Client: What chemical problem does this site on bacterial thioredoxin pose for a minibinder?

Consultant: The binder must cover an exposed tryptophan, prolines and glycines around the redox-active cysteines, a largely nonpolar patch threaded with polar backbone groups. Every structure and outcome here is a computed prediction, and none comes from an assay.

Client: The target's sequence is MTAPIEVDGKTFEKAILQSDKPVMLDFWAPWCGPCKIVAPILDDLATQYSGKVTIAKINTDENSDLAMKYGIQGIPTMIFIKQGQEVDRVVGAGTATTYTSKIESMLENAS

The starting binder is SEELEYRQIVSQLPFGLPPKVREETKKIAALPPGEVLDALERMAENLSDEDMERVIKIIEERTKHIDPKIVEKVKRRLKEAHERAKRRRAQ

The two are predicted to dock like this:
Amino acid sequence: MTAPIEVDGKTFEKAILQSDKPVMLDFWAPWCGPCKIVAPILDDLATQYSGKVTIAKINTDENSDLAMKYGIQGIPTMIFIKQGQEVDRVVGAGTATTYTSKIESMLENAS
Amino acid sequence: SEELEYRQIVSQLPFGLPPKVREETKKIAALPPGEVLDALERMAENLSDEDMERVIKIIEERTKHIDPKIVEKVKRRLKEAHERAKRRRAQ
């Protein structure tokens, strides 16, 4: 069983920018109700894509600089990253199908 | 549900408001179910005209993923609360 990894300024470079796997990065906060609704979906994705995709979370209350770096204008926001570069994003609470579709697109090009 | 939609709206607000208003919107987002819309109205009563304009602009620009009927209801309620409070202060 795999869970999303918690990322902050100390771990961001290694876990996200230097990842050899595609990344799905969740910007969230404890006060955000819709973030709590999507959290179980991320738990399932972390298990489903274990070893293939890194599922990561950044708490915007604790990491305002990272939220600013990605131009976060509302949460939840999912940033999809390949080779350290953002390739897509989903603003607002998405569905499992939306997230899976974006993830599969990232994996298709990495074949 | 309307409650989920209110929470989606309020989750956009902290990312464009001055620190004092931003922190208030975070507190509102954390309230128990059924309390969010009334709390937003009370916040709007106490906003400057400038901050009220910012709130409405954020709502208009960042809620395309939210039911437009709910968005319009929230905008209406906040504008009415703000204007009522201004009229009371002018008396």
């Amino acid at each position: 069983m795999t869970a999303p990894i918690e990322v902050d300024g100390k771990t961001f470079e290694k876990a996200i920018l230097q990842s050899d796997k595609p990344v799905m990065l969740d910007f969230w906060a404890p006060w955000c109700g819709p973030c709590k609704i999507v959290a179980p979906i991320l738990d399932d994705l972390a298990t489903q894509y274990s070893g293939k995709v890194t599922i990561a979370k950044i708490n915007t209350d604790e990491n305002s600089d990272l939220a600013m770096k990605y131009g976060i204008q509302g949460i939840p926001t999912m940033i999809f990253i390949k080779q350290g570069q953002e390739v897509d994003r989903v603003v607002g609470a998405g569905t499992a199908t939306t997230y899976t579709s974006k993830i599969e697109s990232m994996l298709e090009n990495a074949s | 549900s309307e409650e989920l939609e209110y929470r989606q709206i309020v989750s956009q607000l902290p990312f464009g408001l001055p620190p004092k208003v931003r922190e208030e919107t975070k507190k509102i987002a954390a309230l128990p179910p059924g309390e969010v819309l009334d709390a937003l109205e009370r916040m709007a009563e106490n906003l400057s005209d400038e901050d009220m304009e910012r709130v409405i602009k954020i709502i208009e620009e960042r809620t395309k993923h939210i039911d437009p009927k709910i968005v319009e209801k929230v905008k209406r309620r906040l504008k009415e609360a703000h204007e009522r409070a201004k009229r009371r202060r002018a008396q």

Each trial mutates the incumbent, the best design so far. The first is S11V, in helix 1, where serine only grazes the target's W31, C32, P34, G74 and I75. Is complex formation favoured or disfavoured?

Consultant: Disfavoured, by prediction, so serine stays. Valine makes firmer contact with the target's W31, C32, P34 and I75, but a branched side chain may be awkward so near the target's backbone.

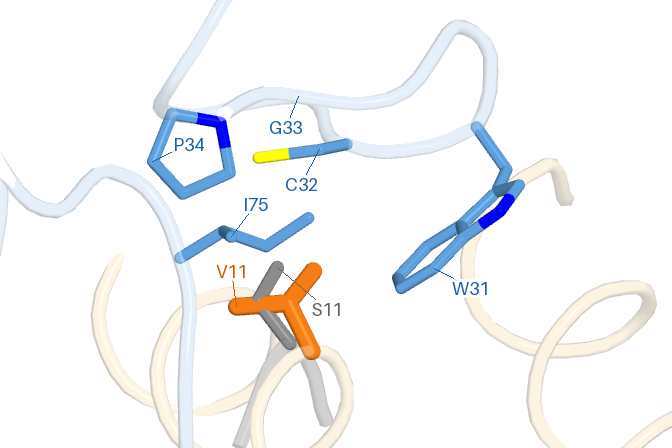
S11V beside the target's W31, C32, P34 and I75, with the old side chain gray, the new one orange and target residues blue. The close-ups each come from a single predicted structure, whose polar contacts are dashed; only those that persist from model to model count as bonds in the text.

Client: In helix 1, R7 lies against the target's P34, and Q12 against its G74. Would swapping the incumbent for the R7W and Q12M variant improve our hit?

Consultant: Yes, a predicted improvement, and both carry forward. W7 covers the target's G33, P34 and I37, while M12 reaches its G74 and V91. The binder's S11 also settles against target P34, and its A30 gains a backbone hydrogen bond with target W31. Nonpolar side chains probably suit this surface, though neither mutation can be credited alone.

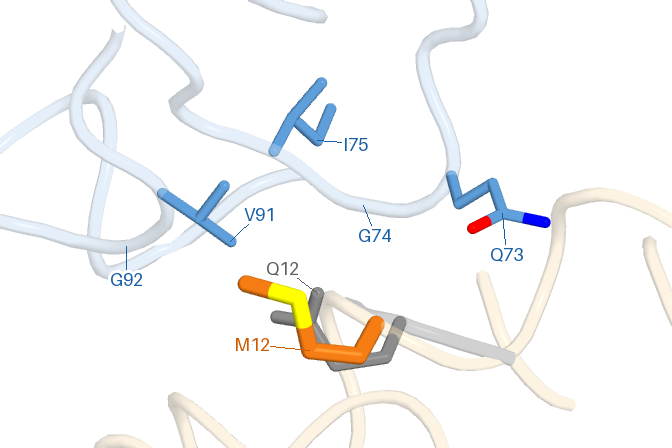
Q12M near the target's G74, I75 and V91.

Client: Two loop mutations follow, F15Y and H65L. F15 contacts the target's W31 and its stretch from I72 to I75, and H65 contacts its V91. Does the variant lose or gain affinity?

Consultant: It loses predicted affinity, and both are dropped. Y15 hydrogen-bonds to the target's T60 but gives up its W31 and I72. L65 still meets target V91, and the binder's Q8 picks up target G92. Accommodating the hydroxyl may displace the ring, but L65 could share the blame.

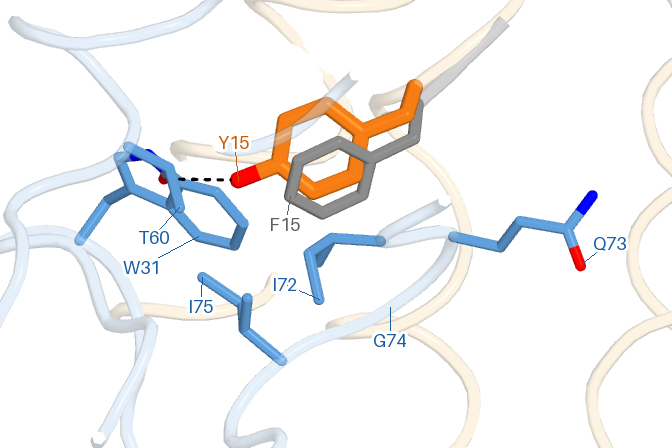
F15Y among the target's W31, T60, I72 and I75.

Client: A29, in helix 2, rests on the target's W31, while loop residue I66 has no lasting target contact. How would you describe the impact of A29G with I66V on binding?

Consultant: Positive in the model, so this becomes the incumbent. G29 only brushes the target's W31 and G33, and V66 stays clear. The binder's H65 leaves target V91, but its S11 gains a backbone hydrogen bond with target I75. Removing a methyl may let the binder seat differently, although this pair cannot separate the causes.

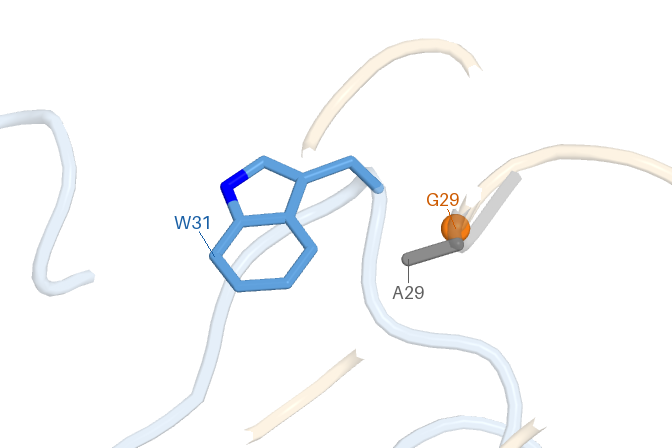
A29G next to the target's W31.

Client: Also in helix 2, A30 touches the target's W31 and shares a backbone hydrogen bond with it. Does A30W favour or disfavour the complex?

Consultant: It is predicted to favour it, and W30 is kept. The tryptophan lies against the target's P30 and W31. The backbone bond is gone, so broader contact between rings probably more than repays it.

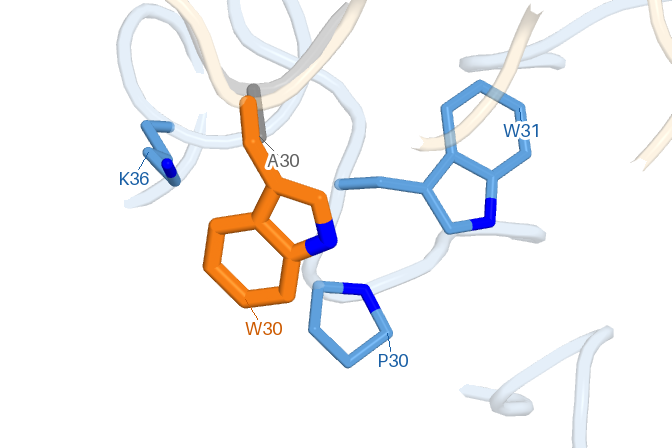
A30W with the target's P30, W31 and K36.

Client: In helix 1, V10 skims the target's W31 and P14 sits against it. Would adopting V10L with P14F improve our hit?

Consultant: No, a large predicted setback, and neither is kept. L10 has no stable contact, while F14 still meets the target's W31. The binder's W7 shifts from target G33 and I37 to W31 and C32, and its S11 loses target P34. Added bulk or the loss of proline's rigidity may reposition the helix.

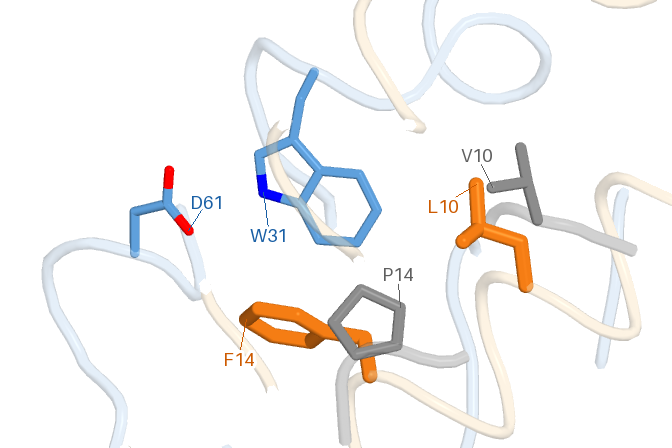
V10L and P14F near the target's W31 and D61.

Client: R62, in helix 4, leans on the target's Q73 and hydrogen-bonds to its backbone. Does R62E lose or gain affinity?

Consultant: It loses affinity in the prediction, so arginine stays. E62 still touches the target's Q73, but the hydrogen bond disappears. The likely reason is that arginine can donate to a backbone carbonyl and a carboxylate cannot.

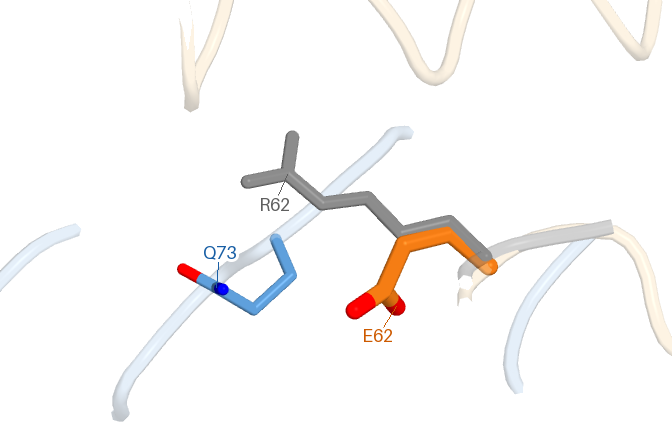
R62E beside the target's Q73.

Client: Q8, in helix 1, contacts the target's P34 and hydrogen-bonds to the backbone of its A93. What impact does Q8R have on binding?

Consultant: Negligible, most likely, going by the prediction, and the incumbent stands. R8 loses the hydrogen bond and only glances off the target's P34, which suggests those contacts contribute little.

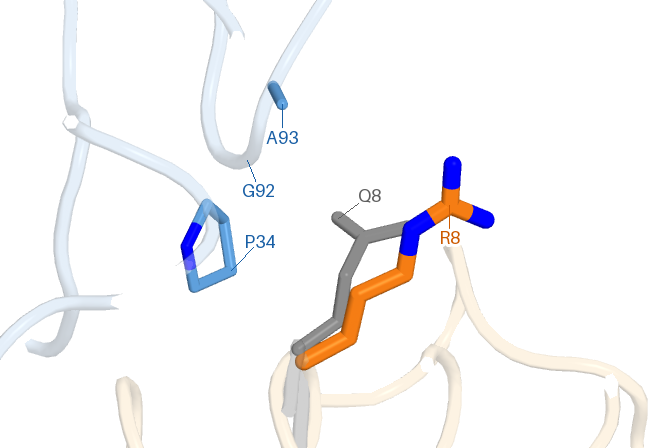
Q8R near the target's P34, G92 and A93.

Client: G29 makes only faint contact with the target's W31 and G33. Is complex formation favoured or disfavoured by restoring alanine with G29A?

Consultant: Strongly disfavoured in the model, so glycine remains. A29 presses on the target's W31, the binder's W30 gains a backbone bond to that residue, and its H65 regains target V91. However, the binder's S11 loses its hydrogen bonds to target I75. This isolates position 29, where even a methyl seems to prop the binder away from those bonds.

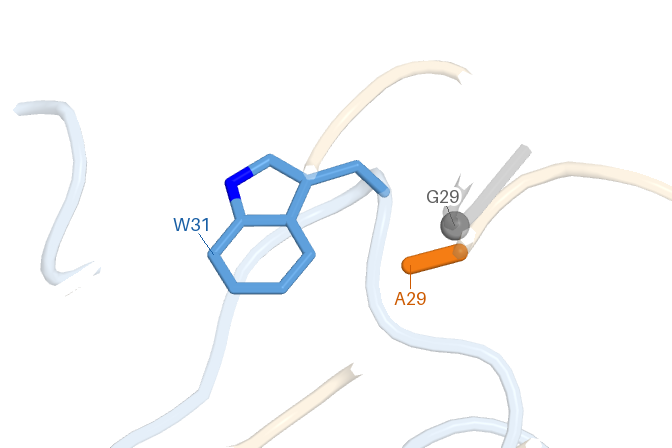
G29A against the target's W31.

Client: K26, in helix 2, lies along the target's W31 and forms a salt bridge with its D61, while R62 bonds to the backbone of its Q73. Would K26I with R62E improve on the incumbent?

Consultant: No, a severe predicted setback, and both are discarded. No reliable bound arrangement emerges, so I cannot describe new contacts. R62E alone costs less, suggesting that removing the lysine adds to the damage.

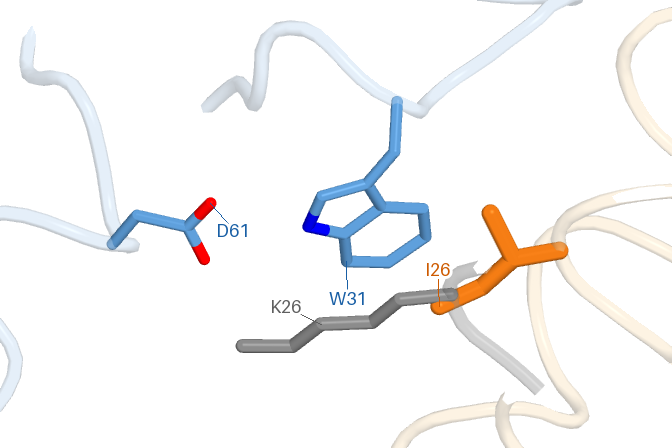
K26I with the target's W31 and D61.

Client: S11 now touches the target's P34 and hydrogen-bonds to the backbone of its I75, including through its own backbone. Does S11L lose or gain affinity?

Consultant: It loses a great deal of predicted affinity, and serine is retained. The model cannot place this binder with any certainty. Leucine, like valine, is larger and lacks a hydroxyl, so it probably fits poorly against the target's backbone.

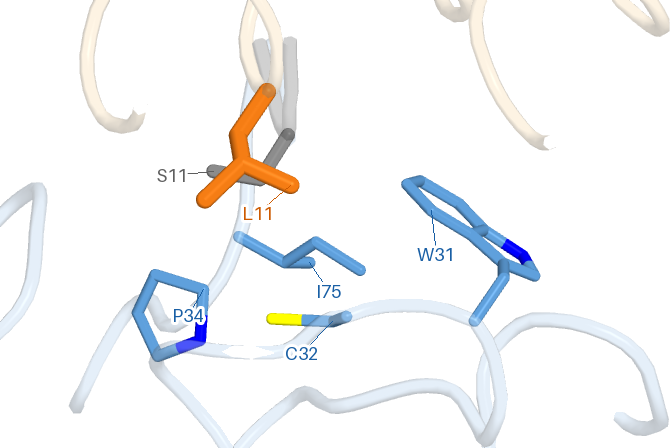
S11L among the target's W31, C32, P34 and I75.

Client: Returning to K26, with its contact to the target's W31 and salt bridge to its D61, how does K26E affect binding?

Consultant: Negatively, by prediction, so lysine stays. E26 keeps contact with the target's W31 but puts a negative charge near its D61. Trading attraction for repulsion is the likely cost.

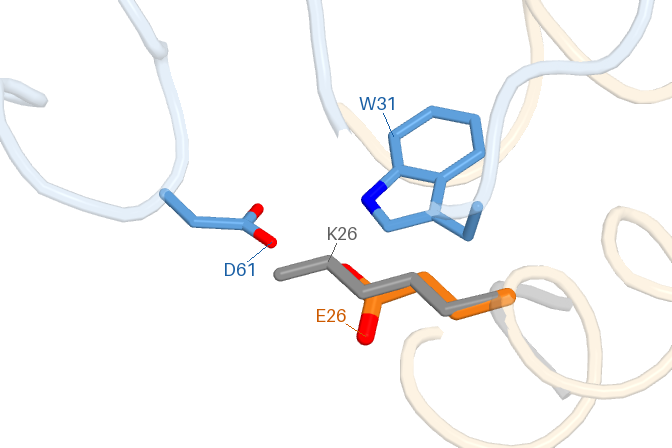
K26E near the target's W31 and D61.

Client: F15 spans the target's W31 and I72 through I75, and K26 meets its W31 and D61. Do F15L and K26M together favour or disfavour the complex?

Consultant: They are predicted to disfavour it heavily, and neither is adopted. L15 keeps only the target's I72 and Q73, while M26 touches its W31 without a salt bridge. The binder's S11 also loses its backbone-to-backbone bond with target I75. Lost ring coverage and lost charge may both matter.

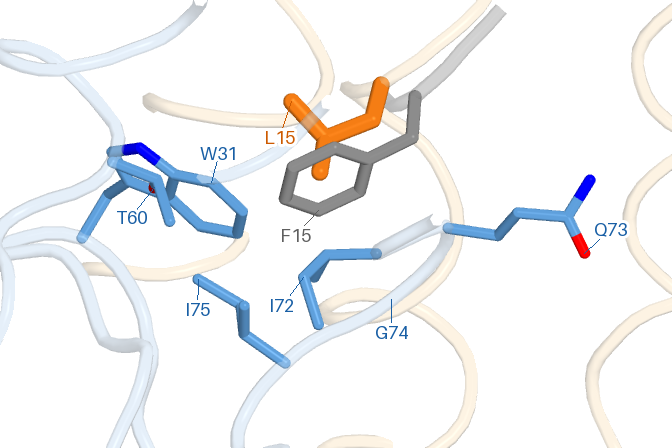
F15L with the target's W31, T60 and I72 through I75.

Client: P14 and F15 both touch the target's W31, with F15 also covering its I72 through I75. Would swapping in P14N with F15L improve our hit?

Consultant: No, a major computed setback, so the incumbent holds. N14 still meets the target's W31, but L15 again loses its W31, G74 and I75. Leucine seems unable to replace the flat ring, though losing proline may contribute too.

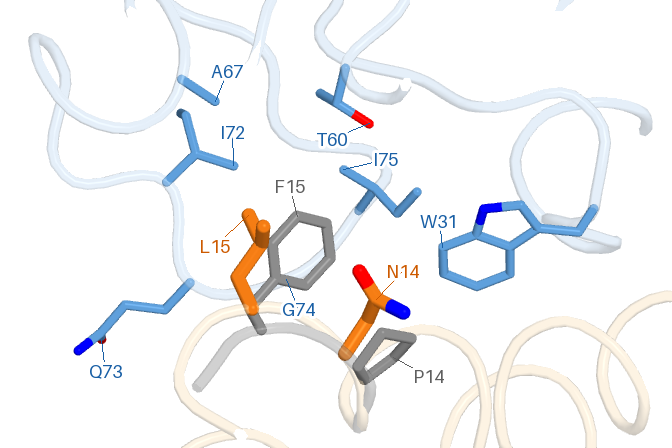
P14N and F15L near the target's W31, I72, Q73 and I75.

Client: S11 engages the target's P34 and I75, and K26 its W31 and D61. Does the S11Y and K26I variant lose or gain affinity?

Consultant: Predicted affinity falls sharply, and both are rejected. There is no trustworthy structure to read contacts from. Tyrosine may be too large despite its hydroxyl, and isoleucine cannot form a salt bridge, but their effects are inseparable here.

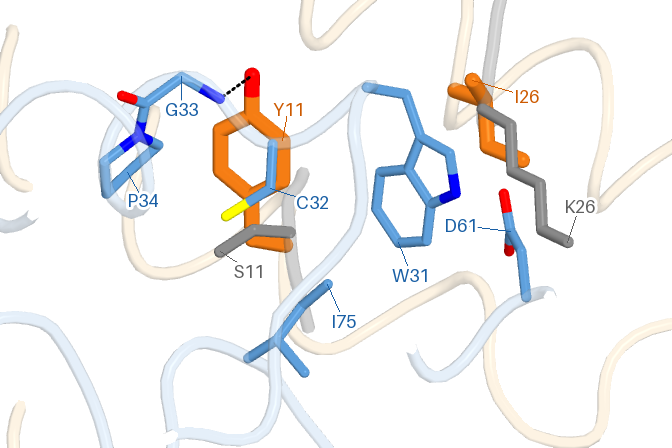
S11Y and K26I with the target's W31, P34, D61 and I75.

Client: M12 lies across the target's G74, I75 and V91, and K26 pairs with its D61 beside its W31. What is the impact of M12N with K26I?

Consultant: Strongly negative in the prediction, so neither carries forward. N12 keeps only the target's G74, and I26 touches its W31 with no salt bridge. The binder's Q8 gains a hydrogen bond to the backbone of target I75, while its S11 loses its bonds there. Short, polar asparagine probably covers this patch poorly, though K26I confounds the reading.

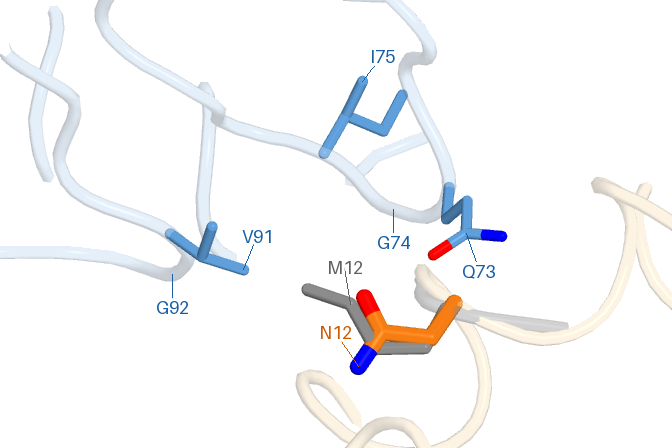
M12N near the target's G74, I75 and V91.

Client: Which design is best overall?

Consultant: The one carrying R7W, Q12M, A29G, A30W and I66V. It is predicted to bind far better than the start, with a confidently modelled interface.

Its sequence is SEELEYWQIVSMLPFGLPPKVREETKKIGWLPPGEVLDALERMAENLSDEDMERVIKIIEERTKHVDPKIVEKVKRRLKEAHERAKRRRAQ

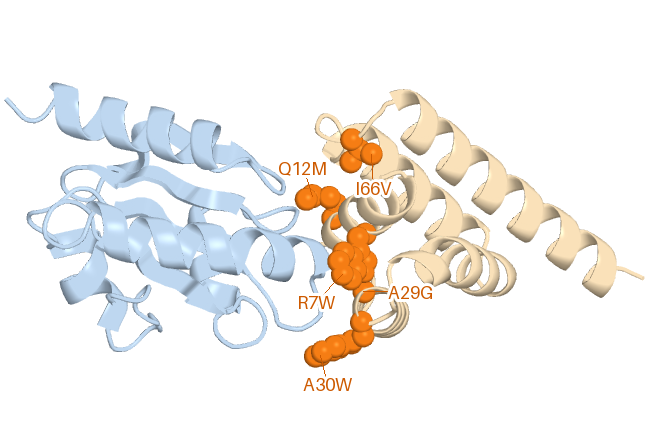
The whole final complex, with the target pale blue, the binder pale orange and side chains that differ from the start as orange spheres.

Client: What does this target want from a binder?

Consultant: The predictions favour broad nonpolar contacts around a close backbone approach. On the binder, that means W30 against the target's P30 and W31, and F15 across its W31 and I72 through I75. W7 over the target's P34 and I37 and M12 reaching its V91 are favoured as a pair. Binder positions 11 and 29 do best small, with serine bonding to target I75 and glycine leaving room beside target W31. K26 supplies a positive charge for target D61, and R62 a donor for the backbone of target Q73, while position 8 tolerates glutamine or arginine.

The predictions argue against extra bulk at binder positions 11 and 29 and acidic residues at 26 and 62. Replacing P14 or F15, or putting a nonpolar residue at 26, also fares poorly, although that evidence comes only from paired mutations.